# Substitutions in a nanobody against a YCII-related protein

The target is a bacterial YCII-related domain-containing protein: MSQRIAYVYFMDDKPQQIAEQIAAHIDYWKTAELSNYEGGPFSDHSGGLILFDAEDLENAQQIVEQDPFQKYQLLHCHRLKVWLPE

The starting nanobody, numbered sequentially along its chain: QVKLEESGGGSVQAGGSLRLSCAASGHIRIAVDWGWFRQVPGKEREGVARIYIFGGGTWYADSVRDRFTISQDNAKNTVYLQMNSLKLEDTAIYYCTLGIVVFGERPKTKTVWGQGTQVTVSS

Folding the sequences together gives this model.
Amino acid sequence: MSQRIAYVYFMDDKPQQIAEQIAAHIDYWKTAELSNYEGGPFSDHSGGLILFDAEDLENAQQIVEQDPFQKYQLLHCHRLKVWLPE
Amino acid sequence: QVKLEESGGGSVQAGGSLRLSCAASGHIRIAVDWGWFRQVPGKEREGVARIYIFGGGTWYADSVRDRFTISQDNAKNTVYLQMNSLKLEDTAIYYCTLGIVVFGERPKTKTVWGQGTQVTVSS
Repeated sequence: MSQRIAYVYFMDDKPQQIAEQIAAHIDYWKTAELSNYEGGPFSDHSGGLILFDAEDLENAQQIVEQDPFQKYQLLHCHRLKVWLPE
Repeated sequence: QVKLEESGGGSVQAGGSLRLSCAASGHIRIAVDWGWFRQVPGKEREGVARIYIFGGGTWYADSVRDRFTISQDNAKNTVYLQMNSLKLEDTAIYYCTLGIVVFGERPKTKTVWGQGTQVTVSS
């Protein structure tokens, strides 16, 4: 049984380090081959939204922790939620 | 293919101002940052200013800090460099750059360079 996950993140004030990790961030999410994946930045580039299916919230947490943005502490904040689309 | 075209260069007296523009054309999936570099003949290119698309922020070389301002208009795929209080040592060919992500076996960042615009500051 899988759950629909919503992951929202916002960038810290580390623009050079973020720029250095953009390609690696894209590579990570592409190679993860997640079910029902959709992701991208907000239009003002302040952060982004990533949607995917995972077994549960613990599994989803392990996935997002390996994102270069989290791994190198480039986020001001983030939220990980099980989403119940209507 | 992404192309950059600089404009706004020219001759100006010391203490004057110029505004450079650089427009990108072609297919861009993901842009990362804009930059301005300059080169005096016989010397290596040096970074002048940079503006980051993700997370925001700017960087300036110490020699131009508080005199030059980089700005962008992402809707027009254009970056600007406002150069105030120009000095003789600012004479150079100015190049704009755009960092983009290119997709092949793995995503990589690539720098696209413009062909340059001459800025000449005279006394």

All structures and binding outcomes here are computed predictions, untested by experiment.

## Step 1

What is F54Y predicted to do to binding?

Nothing notable, so the starting design remains the baseline. In the binder's CDR2, tyrosine rests against target I22, P41 and H45 just as phenylalanine does. The shared aromatic ring probably explains the tie.

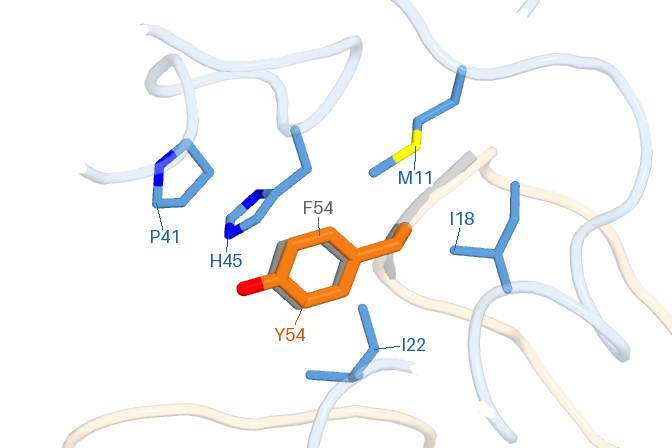
F54Y beside target I22, P41 and H45, with the old side chain gray, the new one orange and target residues blue. Here and below, any dashes link polar atoms that lie close in one sampled model; the description keeps to bonds found in a majority of the models.

## Step 2

Does the modelled binder attach better after F54N+P107M?

No, far less well. Asparagine replaces the ring at 54 with a small polar group. In CDR3, flexible methionine replaces a proline lying against target A23, I26 and D27. No reliable binding arrangement emerges, and either substitution could be responsible.

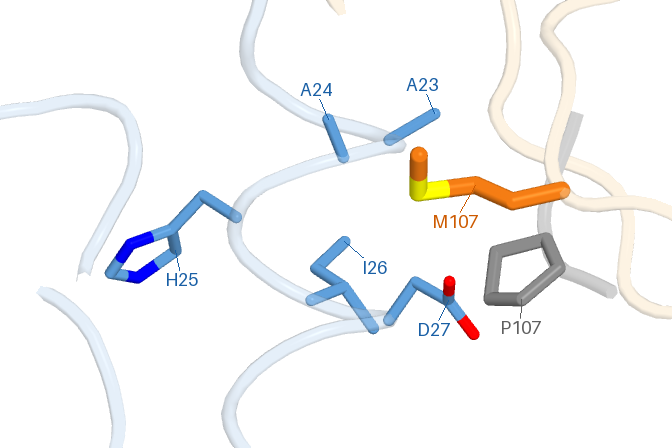
P107M near target A23, I26 and D27, overlaid on the baseline pose.

## Step 3

Is F54E+R106G expected to increase affinity?

No, a large decrease is expected, and the binder's placement becomes uncertain. Glutamate brings charge to a largely nonpolar contact, while glycine removes the salt bridge from CDR3's R106 to target D27. Both are plausible costs.

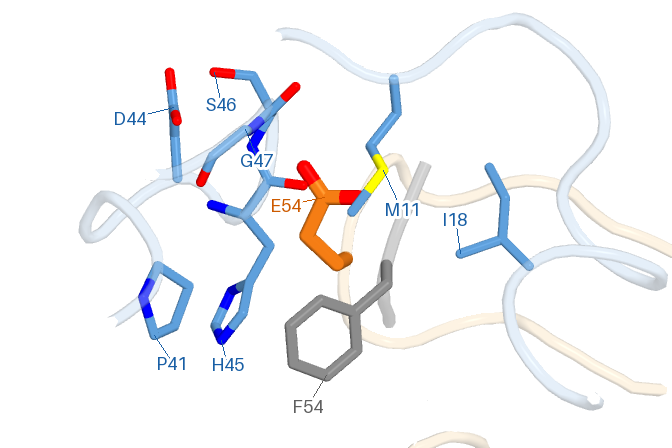
F54E near target P41, D44 and H45, overlaid on the baseline pose.

## Step 4

After G55Y+P107G, is the binder predicted to bind more or less avidly?

Much less avidly, with no trustworthy pose. In the baseline, CDR2's G55 makes a backbone-to-backbone hydrogen bond with target H45, which a bulky tyrosine might disturb. Glycine at 107 also gives up proline's contact surface and rigidity.

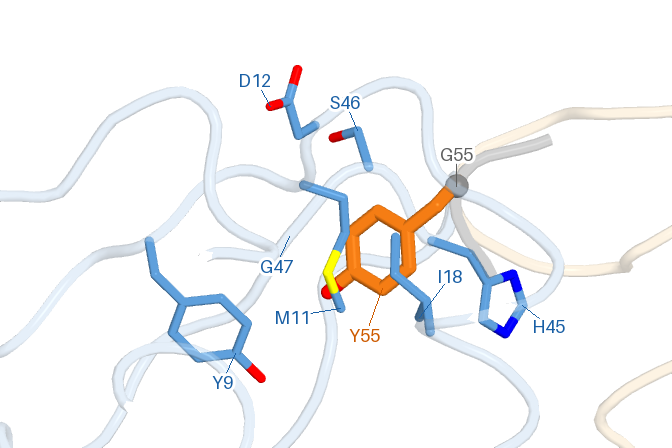
G55Y near target M11, I18 and H45, overlaid on the baseline pose.

## Step 5

What does Y52L+F103Q do to predicted binding?

It weakens it greatly, leaving no dependable complex. CDR2's Y52 covers target P15, Q16 and A19, and CDR3's F103 leans on target I26. Leucine and glutamine may be poor stand-ins for these broad rings, though their effects cannot be separated.

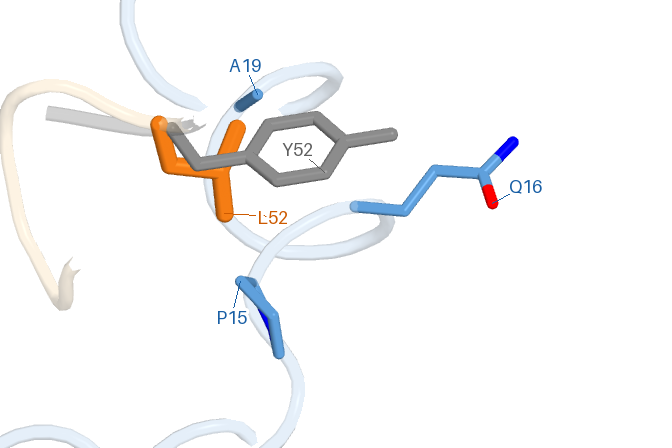
Y52L near target P15, Q16 and A19, overlaid on the baseline pose.

## Step 6

Is the binder predicted to attach better with Y52H?

No, far less well. This substitution alone leaves the binder without a credible pose. Histidine is aromatic but smaller and more polar, suggesting that the helical patch at target P15, Q16 and A19 needs tyrosine's larger face.

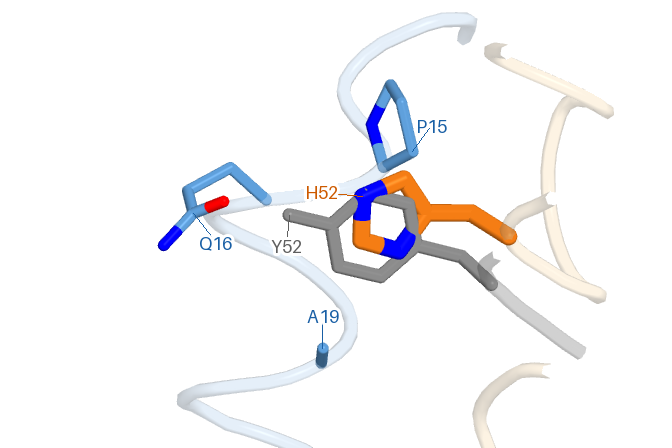
Y52H with target P15, Q16 and A19.

## Step 7

Is affinity expected to rise with F54S+F103D?

No, a steep fall is expected, and the docking is unresolved. Serine strips away the ring that meets target I22, P41 and H45, while aspartate puts a charge where F103 touches target I26. Lost hydrophobic packing at either site could explain it.

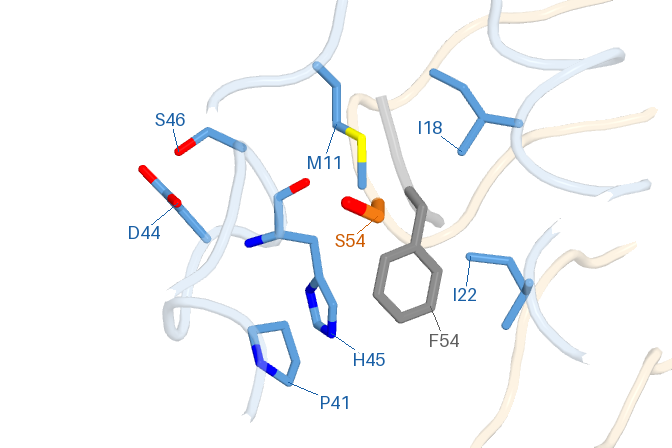
F54S near target I22, P41 and H45, overlaid on the baseline pose.

## Step 8

Does F54M+R106N make modelled binding more or less avid?

Far less avid, with no convincing pose. Methionine keeps position 54 hydrophobic but lacks a flat ring, and neutral asparagine cannot form a salt bridge with target D27. The pairing leaves open whether methionine alone would be tolerated.

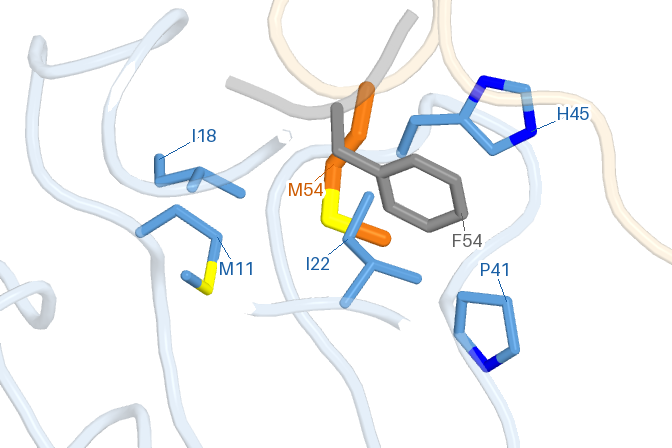
F54M with target I22, P41 and H45.

## Step 9

What is the predicted effect of P107V on binding?

It strengthens binding, and this variant becomes the baseline. Valine keeps proline's contacts with target A23, I26 and D27 and adds a backbone hydrogen bond to D27, plausibly because it has the backbone NH that proline lacks. The backbone of binder G104 also gains a hydrogen bond to target K30, while CDR1's I30 loses its packing against target I26.

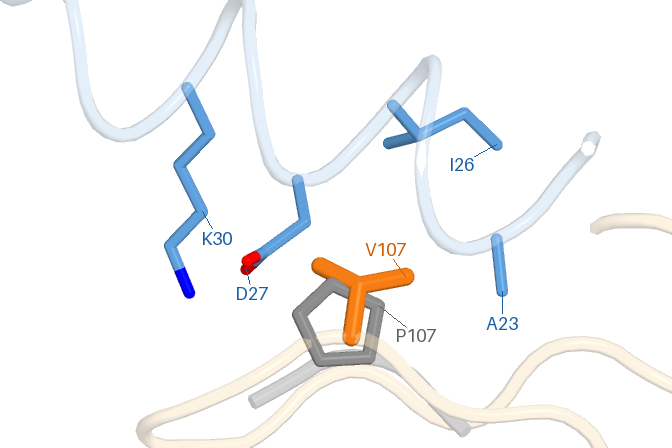
P107V with target A23, I26, D27 and K30.

## Step 10

After V32M, does the modelled binder attach better?

No, far less well. In the baseline, CDR1's V32 touches target I22, whereas methionine meets A19 instead. Binder I53, F54 and V101 also lose contact with target H45, P41 and I26, respectively. The longer side chain may nudge the binder out of place.

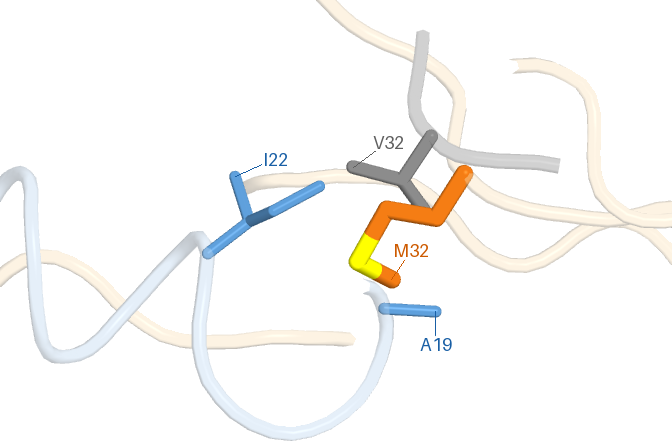
V32M with target A19 and I22.

## Step 11

Is V32I+K108T expected to increase affinity?

Yes, an increase is expected, and both substitutions enter the baseline. Isoleucine keeps valine's branched shape and spans target A19 as well as I22. CDR3 position 108 only grazes target A23, as lysine or threonine. The contacts point toward I32, but the pair does not isolate its contribution.

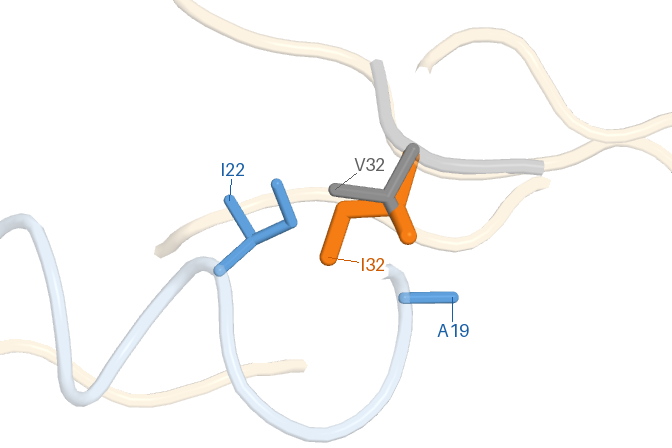
V32I with target A19 and I22.

## Step 12

After I53A+G56F, is predicted binding more or less avid?

Apparently neither, so the baseline stands. In CDR2, alanine gives up I53's contact with target H45, while phenylalanine reaches H45 and P15 from a position where glycine only brushes P15. Binder F54 loses target I22 and P41, and binder V101 loses target I26. Gains and losses seem to cancel.

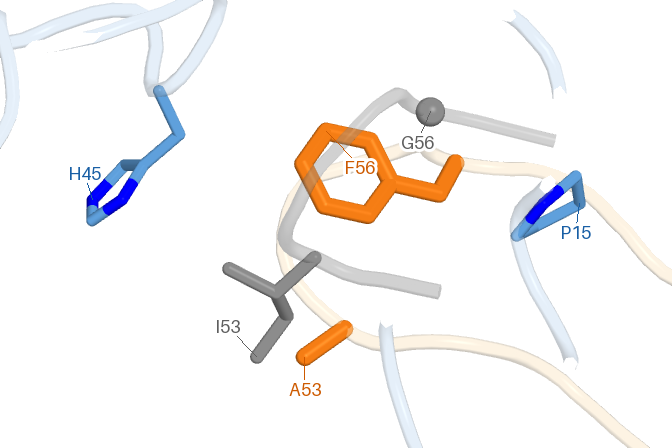
I53A+G56F with target P15 and H45.

## Step 13

What does I30S+R106I do to modelled binding?

It weakens it sharply, and no reliable pose remains. Binder I30 now hardly meets target I26, so serine has little direct contact to lose. Isoleucine's inability to pair with the charge of target D27 is the likelier cause, though serine could also alter CDR1's shape.

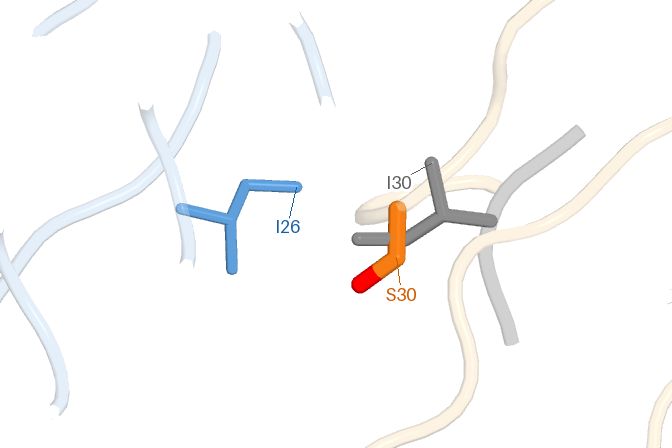
I30S with target I26.

## Step 14

Is attachment predicted to be better with F54G+G55F?

No, it is far poorer, with the binder's position in doubt. Moving the ring along by one residue takes it from its place against target I22, P41 and H45 and may disturb G55's backbone bond to H45. A neighboring ring apparently does not compensate.

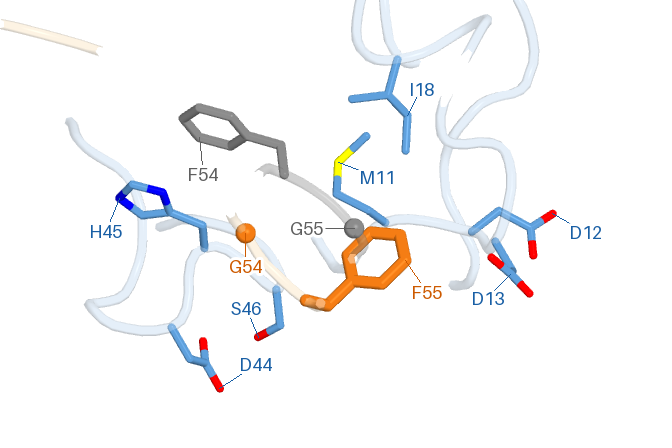
F54G+G55F with target M11, I18 and H45.

## Step 15

Should F54S+G56L be expected to raise affinity?

No, a large drop is expected, without a dependable pose. Leucine adds hydrophobic bulk at a position near target P15, while serine again removes the ring at 54. That recurring loss is the natural suspect, although leucine is not tested alone.

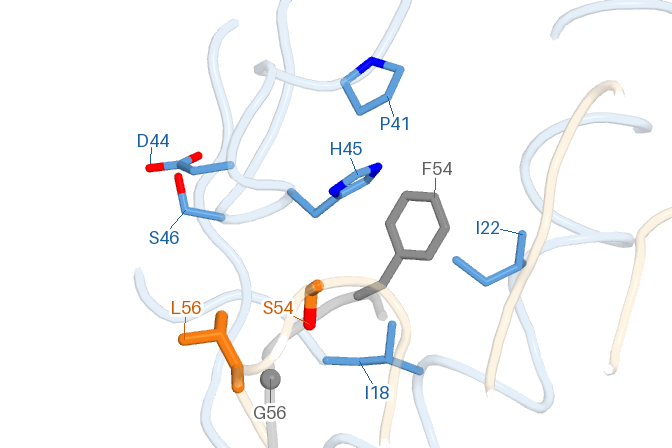
F54S+G56L near target I22, P41 and H45, overlaid on the baseline pose.

## Step 16

After G55I+T109A, does the modelled binder bind more or less avidly?

More avidly, and both substitutions are kept. Isoleucine trades glycine's backbone bond with target H45 for packing against target M11, P15 and I18. That nonpolar patch may outweigh both the bond and the lost contacts of binder I53 with target H45 and binder F54 with target P41. CDR3 position 109 only skims target A23 before and after, so I55 is the likelier contributor, though this is unproven.

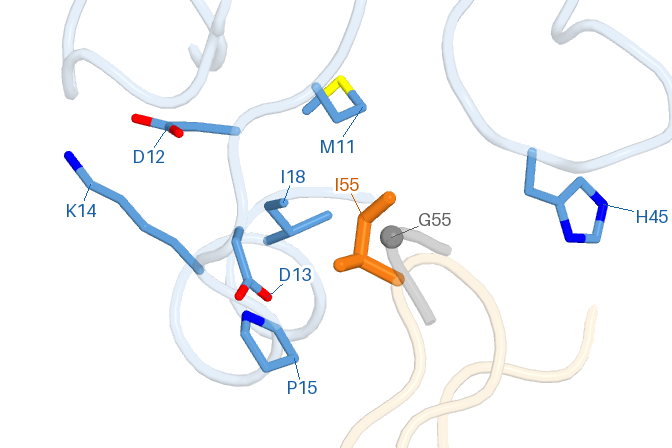
G55I with target M11, P15, I18 and H45.

## The final design and what the target wants

The best design carries V32I+G55I+P107V+K108T+T109A and is predicted to bind far better than the start, with a confidently modelled interface: QVKLEESGGGSVQAGGSLRLSCAASGHIRIAIDWGWFRQVPGKEREGVARIYIFIGGTWYADSVRDRFTISQDNAKNTVYLQMNSLKLEDTAIYYCTLGIVVFGERVTAKTVWGQGTQVTVSS

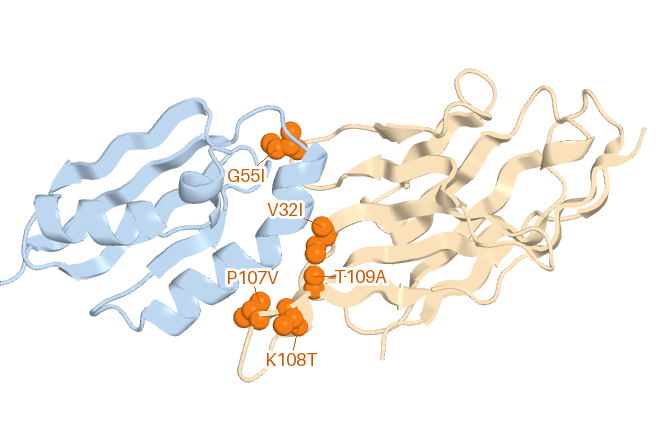
The final complex, with the target pale blue, the binder pale orange and side chains that differ from the start as orange spheres.

The predictions favor hydrophobic coverage of the target's helical surface and neighboring H45. In CDR2, that means tyrosine at 52 against target P15, Q16 and A19, phenylalanine or tyrosine at 54 against I22 and H45, and isoleucine at 55 against M11, P15 and I18. CDR1 position 32 suits a compact, branched residue such as isoleucine, which in the final complex rests on target A19.

In CDR3, they favor keeping V101 and F103 against target I26, along with R106's salt bridge to target D27. Valine at 107 combines packing with a backbone hydrogen bond to D27, and G104's backbone bonds to target K30.

The clearest things to avoid are histidine at 52 and methionine at 32, each predicted to be very costly alone. Removing the ring at 54 or 103, removing the arginine at 106, or placing an aromatic residue at 55 also looks risky, though that evidence comes only from paired substitutions.